# A helical minibinder against a Rieske domain

Our starting design is a 71-residue minibinder that rests two helices against a Rieske 2Fe-2S domain-containing protein from an Ignavibacteria bacterium.

Target sequence: MTDTEGFTKLCRLSELKENEGKKFIIDEAEIALIKTEGEVFALDNICPHQHAAIIYDGFVEEGCIVCPAHGWMFDLRTGCMKTGSRGLKSYNVKVIDNYVYVKAEGRSFKF

Starting binder: QSREDRIALEILREQLRRGPDENFDYPVYRELKRRIGSYEAVRRVWRLYFRYKGLPPAERIAALIRAIENQ

Predicted structure:
């Protein structure tokens, strides 16, 4: 199944280091891609604390990405904050032929 | 002391000598990643740092140095 309508091709899977992130811009969304245990996740790169674009630069802990500023933890699958009510938007990811594709929600919402 | 710990201490002591300001945190984290390279070593050091985020900048650095030295 190779349905990629609405998806943006971002990088080869091999460009992602295990447990590390890489940032991308799709339309107006800044997205952090994180690979861990062979799975790829896509989350907002802007940490809600101080609105710094640093989620890609964090580290993985217990199924979460940890923001390096104050240690806020966000679930990799959902973006939900481990403690608290704020979270990161999460995005649909497909890996096809060793390329990573992401569908950025609301990329056209400014019409 | 491991090689990674010695590098971390070198970075932190230099930052302390320079007189860290309120925005020192992320630049130091970036330098740790650059100089150490090891994902696990940087993660270990920076997790310790979160314990001290309530302190003034110089005290945060000093506390982290002591924590690494006492590992």
């Amino acid at each position: 199944m190779t349905d990629t309508e609405g998806f943006t091709k971002l990088c080869r899977l091999s460009e992602l280091k295990e447990n590390e992130g890489k940032k991308f811009i799709i339309d107006e969304a800044e997205i952090a891609l994180i690979k861990t245990e062979g799975e790829v996740f896509a989350l907002d790169n802007i940490c809600p604390h101080q609105h710094a674009a640093i989620i890609y630069d964090g580290f993985v802990e217990e199924g979460c990405i940890v923001c390096p500023a104050h240690g806020w933890m966000f679930d990799l699958r959902t973006g939900c904050m481990k403690t608290g009510s704020r979270g990161l938007k999460s995005y649909n990811v497909k890996v096809i032929d060793n390329y990573v594709y992401v569908k950025a929600e609301g990329r056209s919402f400014k019409f | 002391q491991s090689r990674e710990d010695r590098i971390a201490l070198e970075i932190l002591r230099e930052q302390l000598r320079r007189g860290p300001d309120e925005n020192f945190d992320y630049p130091v984290y970036r330098e740790l990643k650059r100089r150490i390279g090891s994902y696990e070593a940087v993660r270990r050091v920076w997790r310790l740092y979160f314990r001290y985020k309530g302190l003034p900048p110089a005290e945060r650095i000093a506390a982290l140095i002591r924590a690494i030295e006492n590992q």

On binder helix 2, Y26, Y29, R30 and K33 surround the target's D57. Helix 3 lays Y39, R43, W46, R47 and F50 along the target's F59, E61 and the loop around P68. Just beyond it, binder K53 touches target H70.

Every structure and every change in binding here comes from computation, with nothing measured. We compare each variant with the running best, and mutated positions always belong to the binder.

## Helix 3, from the target's strand to its loop

We begin with R47->K, which is predicted to be advantageous. The arginine lies against target E61 and forms a salt bridge with it. Lysine keeps both interactions and also touches F59, although binder F50 loses contact with V66. The slimmer side chain may fit better between the acid and the ring. This becomes the running best.

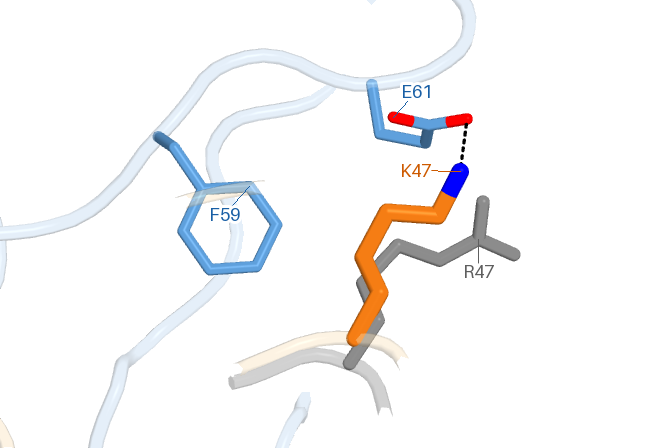
R47->K beside target F59 and E61, with the old side chain gray, the new one orange and target residues blue. The close-ups each come from a single predicted structure, whose polar contacts are dashed; some don't hold up in repeat predictions, and the text doesn't count them.

With F50->N, the modelled interaction gets much weaker. Phenylalanine covers the target's F59, P68, H70 and G71, whereas asparagine only grazes G71. A small polar amide is probably a poor substitute for a broad, water-shedding ring, so F50 stays.

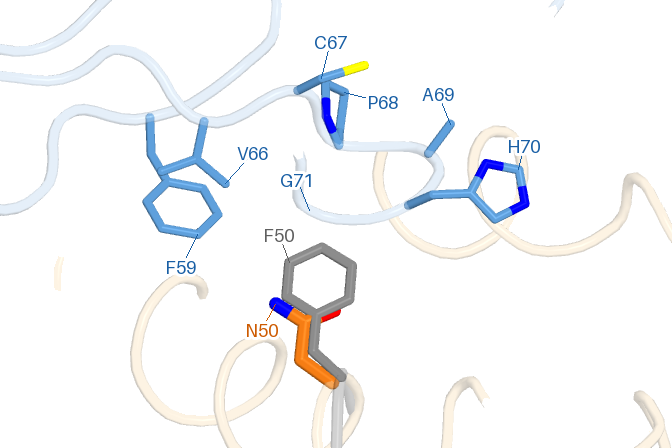
F50->N with target F59 and the stretch from V66 to G71.

F50->S scores far below the running best. Serine makes no lasting contact with the patch that the ring covers, and neighbouring K47 comes off target F59. The loss thus seems to spread along the helix.

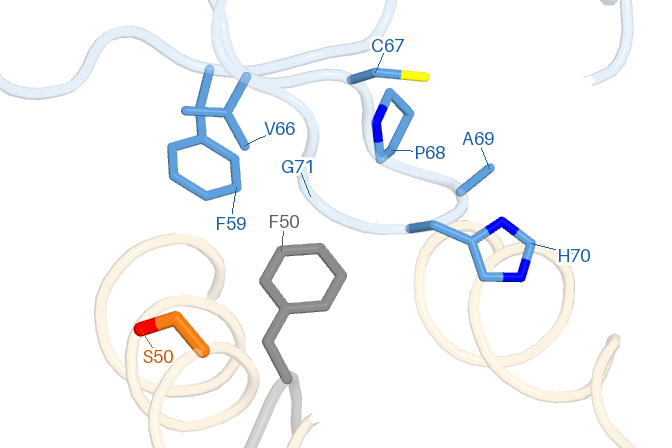
F50->S with target F59, P68, H70 and their neighbours.

## Across both helices

Y29->W together with Y39->F is predicted to be severely damaging. In the running best, Y29 lies against target D57 and P68 and hydrogen-bonds to the D57 backbone. Y39 touches N19, E20 and F59 and bonds to the V60 backbone. Both mutations remove a hydroxyl, which may matter, but the variant cannot be placed reliably on the target, so there are no new contacts to interpret.

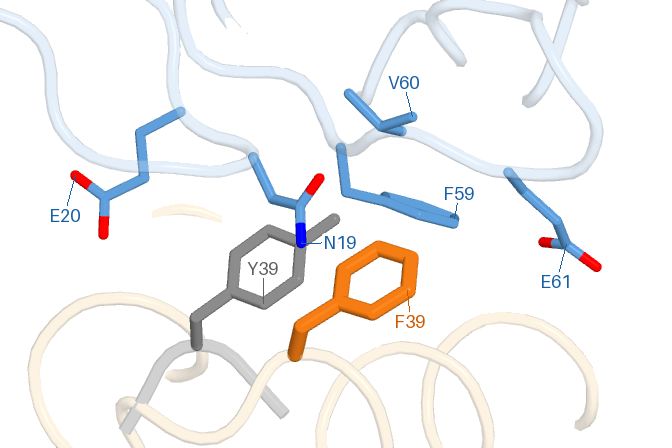
Y39->F with target N19, E20 and F59 to E61.

Pairing Y26->H with K53->E is predicted to impair binding greatly. Y26 spans target I54, D57 and P68 and hydrogen-bonds to D57; the shorter histidine retains only I54. Meanwhile, glutamate gives up the lysine's hydrogen bond to the H70 backbone and hardly reaches that residue. Either loss could be responsible.

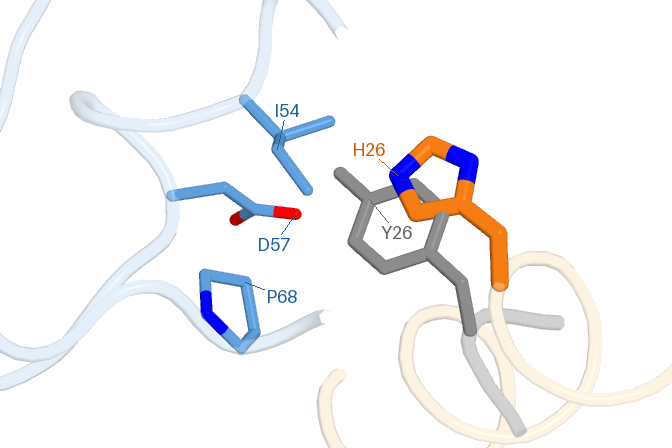
Y26->H with target I54, D57 and P68.

The variant carrying W46->I and K53->T is far inferior by the score. Tryptophan bridges target F59 and P68 and hydrogen-bonds to the P68 backbone. Isoleucine, smaller and without a side-chain donor, keeps only F59, while threonine loses the lysine's hold on H70. Both loosen the grip on the same loop, and we cannot separate their effects.

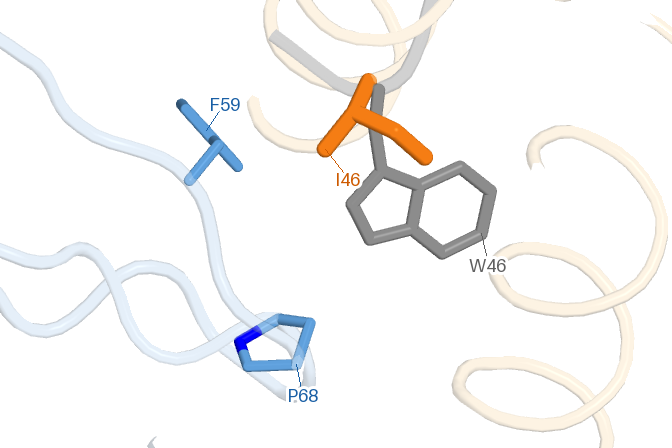
W46->I with target F59 and P68.

## The face of helix 3

F50->R makes the modelled interaction much weaker. Arginine leaves the phenylalanine's patch and merely brushes the target's acidic E61 and E62. The whole binder shifts, picking up contacts elsewhere but losing R30's salt bridge to D57 and Y39's packing against N19 and F59. Length apparently cannot replace a nonpolar ring here.

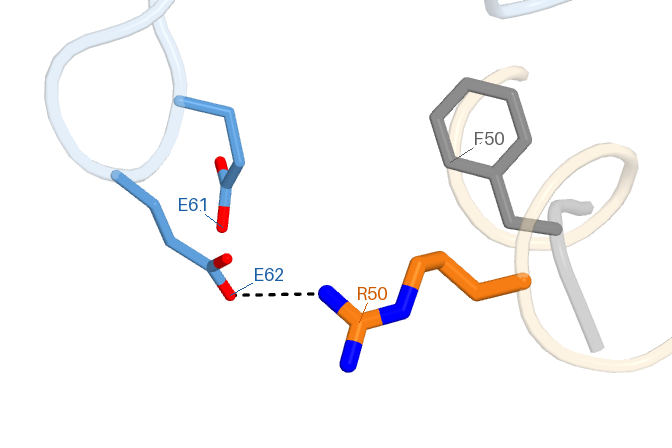
F50->R near target E61 and E62, with the old binder overlaid on the new pose.

R43->Q is predicted to be highly damaging. Arginine touches target F59, hydrogen-bonds to the V60 backbone and pairs with E61. Neutral glutamine keeps only F59, and binder W46 loses its contact with that ring. This single mutation suggests that position 43 needs a long, positively charged side chain.

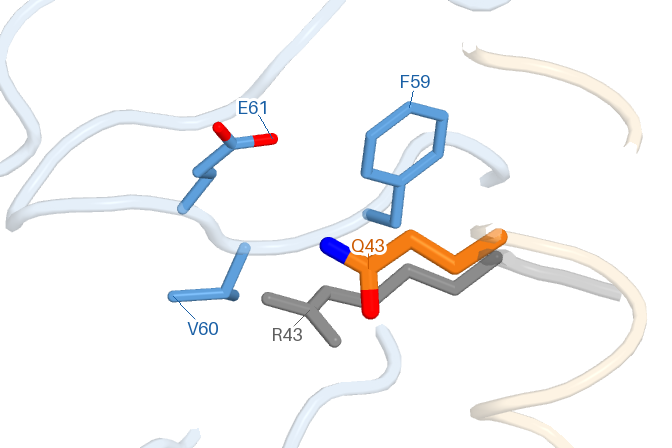
R43->Q with target F59, V60 and E61.

Combining Y39->R and F50->I gives a variant that scores far below the running best. The two rings normally meet target F59 from opposite ends of the helix's contact face, and neither replacement holds a steady contact. The binder moves, with its E22 and N23 now bonding to target H70 and its R43 losing the salt bridge to E61.

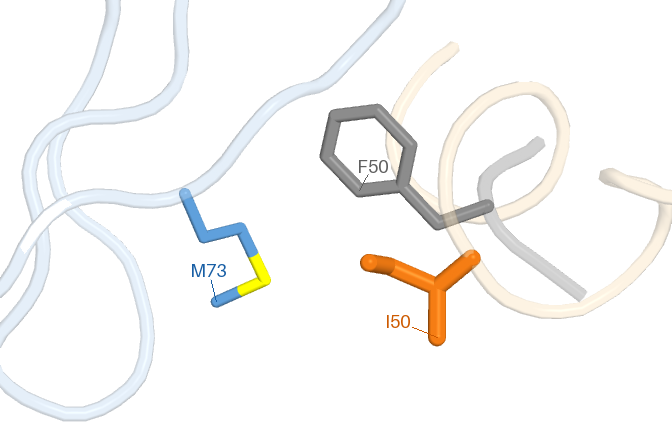
F50->I and target M73, with the old binder overlaid on the new pose.

For F50->M with K53->A, the prediction is sharply impaired binding. Methionine still reaches target H70 and G71 but loses the ring's contacts with F59 and P68. Alanine drops the lysine's contact with H70. Hydrophobicity alone may be insufficient at position 50, though the second mutation clouds that reading.

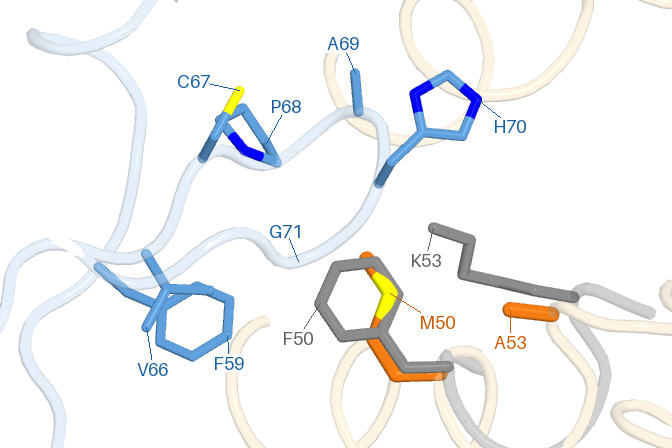
F50->M and K53->A with target F59 and V66 to G71.

With R43->K and K53->L, the modelled interaction gets stronger. K43 preserves the arginine's F59 contact, V60 backbone bond and E61 salt bridge, and now also lies against E61, taking over that packing from K47. Leucine gives up the bond to the H70 backbone but still rests on the histidine, and binder F50 regains V66. Closer packing may explain the gain, though neither mutation can claim it alone. Both enter the running best.

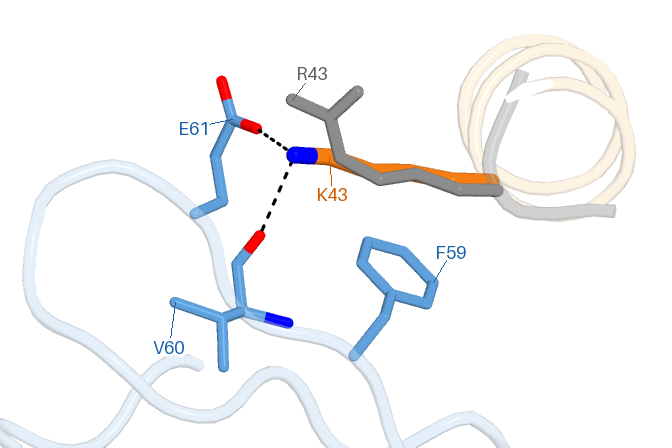
R43->K with target F59, V60 and E61.

## Helix 2 and the target's aspartate

D25->G plus R30->F is inferior by the score. Binder D25 only skims target A69, and glycine loses even that. R30 hydrogen-bonds to Y56 and forms a salt bridge with D57, whereas phenylalanine finds no stable partner. The missing charge pair is a plausible cause, but glycine may also loosen the helix.

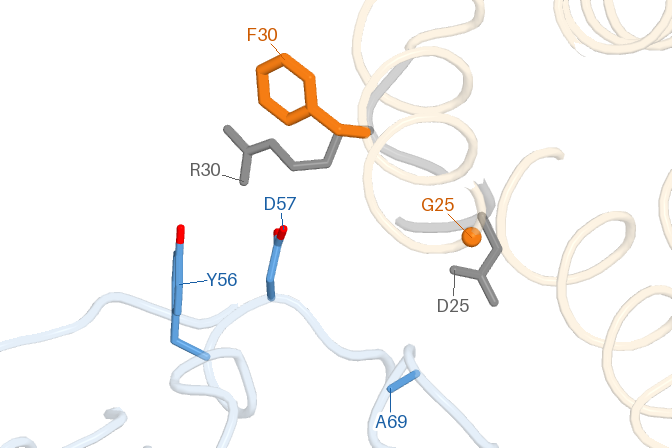
D25->G and R30->F with target Y56, D57 and A69.

## Helix 3, along the strand and loop

Y39->V with the reversion K43->R is predicted to impair binding. Valine touches target E20 but loses the tyrosine's contacts with N19, F59 and the V60 backbone. Arginine retains the E61 salt bridge, without the lysine's packing there or its bond to V60. Both links to the strand's backbone go, so either mutation may contribute.

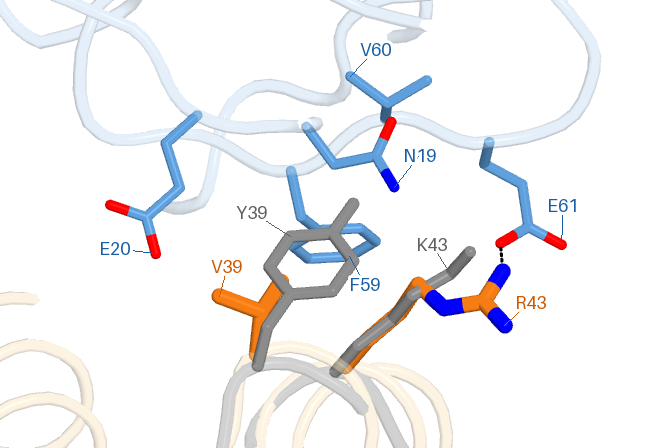
Y39->V and K43->R with target N19, E20 and F59 to E61.

F50->G weakens the modelled interaction dramatically. Without a side chain, the position loses target F59, V66, P68, H70 and G71, and even distant R30 loses its salt bridge with D57. As with the other replacements so far, the ring's broad coverage appears to be what is missing.

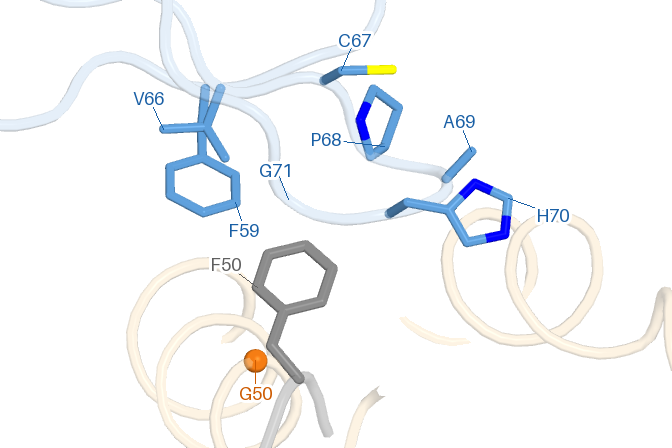
F50->G with target F59 and V66 to G71.

Y39->R, this time alone, scores below the running best. Arginine forms a new salt bridge with target E20, but abandons N19, F59 and the V60 backbone, and binder W46 slips off F59. A charge pair at the rim seems not to repay the loss of tyrosine's ring and hydroxyl.

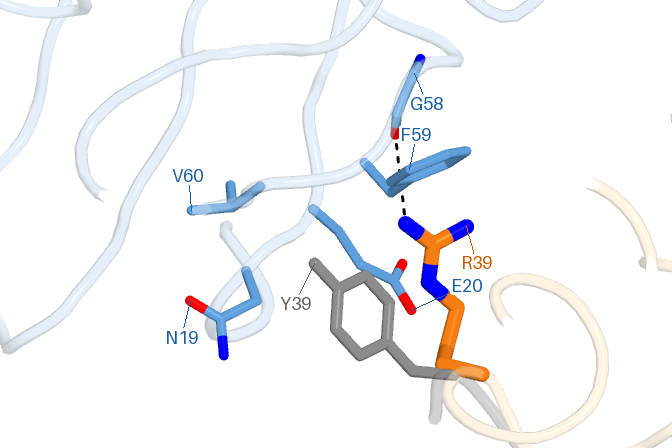
Y39->R with target N19, E20 and G58 to V60.

Y39->R joined by the reversion K47->R is far inferior by the score. R39 again trades the tyrosine's contacts for E20. R47, like the lysine, touches F59 and pairs with E61, so the contacts do not explain the steeper fall. It does agree with the earlier preference for lysine at 47.

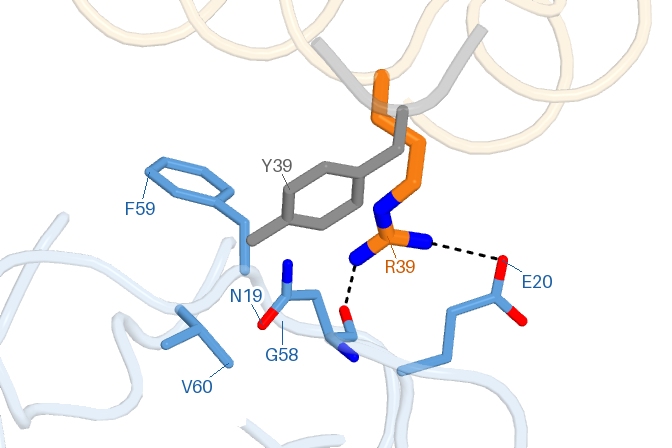
Y39->R, from the paired variant, with target N19, E20 and G58 to V60.

K47->G with F50->W is predicted to be very damaging. Tryptophan covers the same patch as phenylalanine and adds a hydrogen bond to the target's P68 backbone. Glycine, however, loses the lysine's F59 contact and E61 salt bridge, and binder Y26, Y29 and K33 shed contacts around D57 and P68. The cost could come from the glycine, the bulkier ring or both.

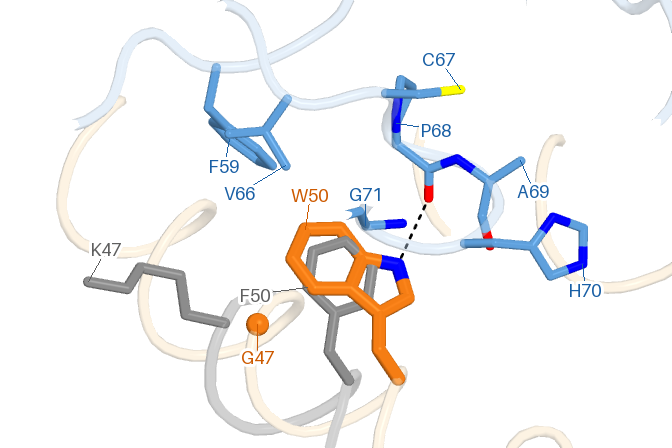
K47->G and F50->W with target F59 and V66 to G71.

## What this surface asks for

The best design overall carries R43->K, R47->K and K53->L. It scores far above the start, and its interface is predicted with confidence.

Final binder: QSREDRIALEILREQLRRGPDENFDYPVYRELKRRIGSYEAVKRVWKLYFRYLGLPPAERIAALIRAIENQ

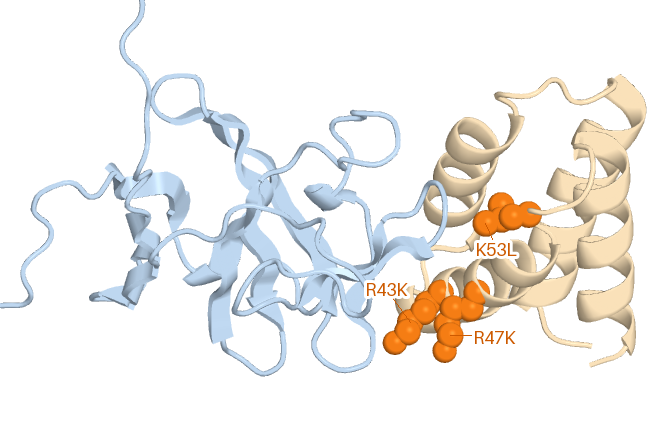
The final complex, with the target pale blue, the binder pale orange and side chains that differ from the start as orange spheres.

The predictions favor an aromatic centre over the target's F59 and P68. Binder F50 has the clearest support, since every replacement tried alone scores far lower. W46 and Y39 add rings that also hydrogen-bond to the target's backbone, and Y26 and Y29 appear to serve similarly around D57, though W46, Y26 and Y29 are only changed in pairs.

Around that centre, the predictions favor positive side chains facing the target's acids: R30 and K33 at D57, and lysines at 43 and 47 by E61. Lysine's edge over arginine is better established at 47. At 53, leucine resting on H70 is compatible with the best modelled binding, without needing a hydrogen bond.

By these predictions, avoid small, polar or charged residues at 50, losing the positive charge at 43, and trading Y39 for a peripheral salt bridge.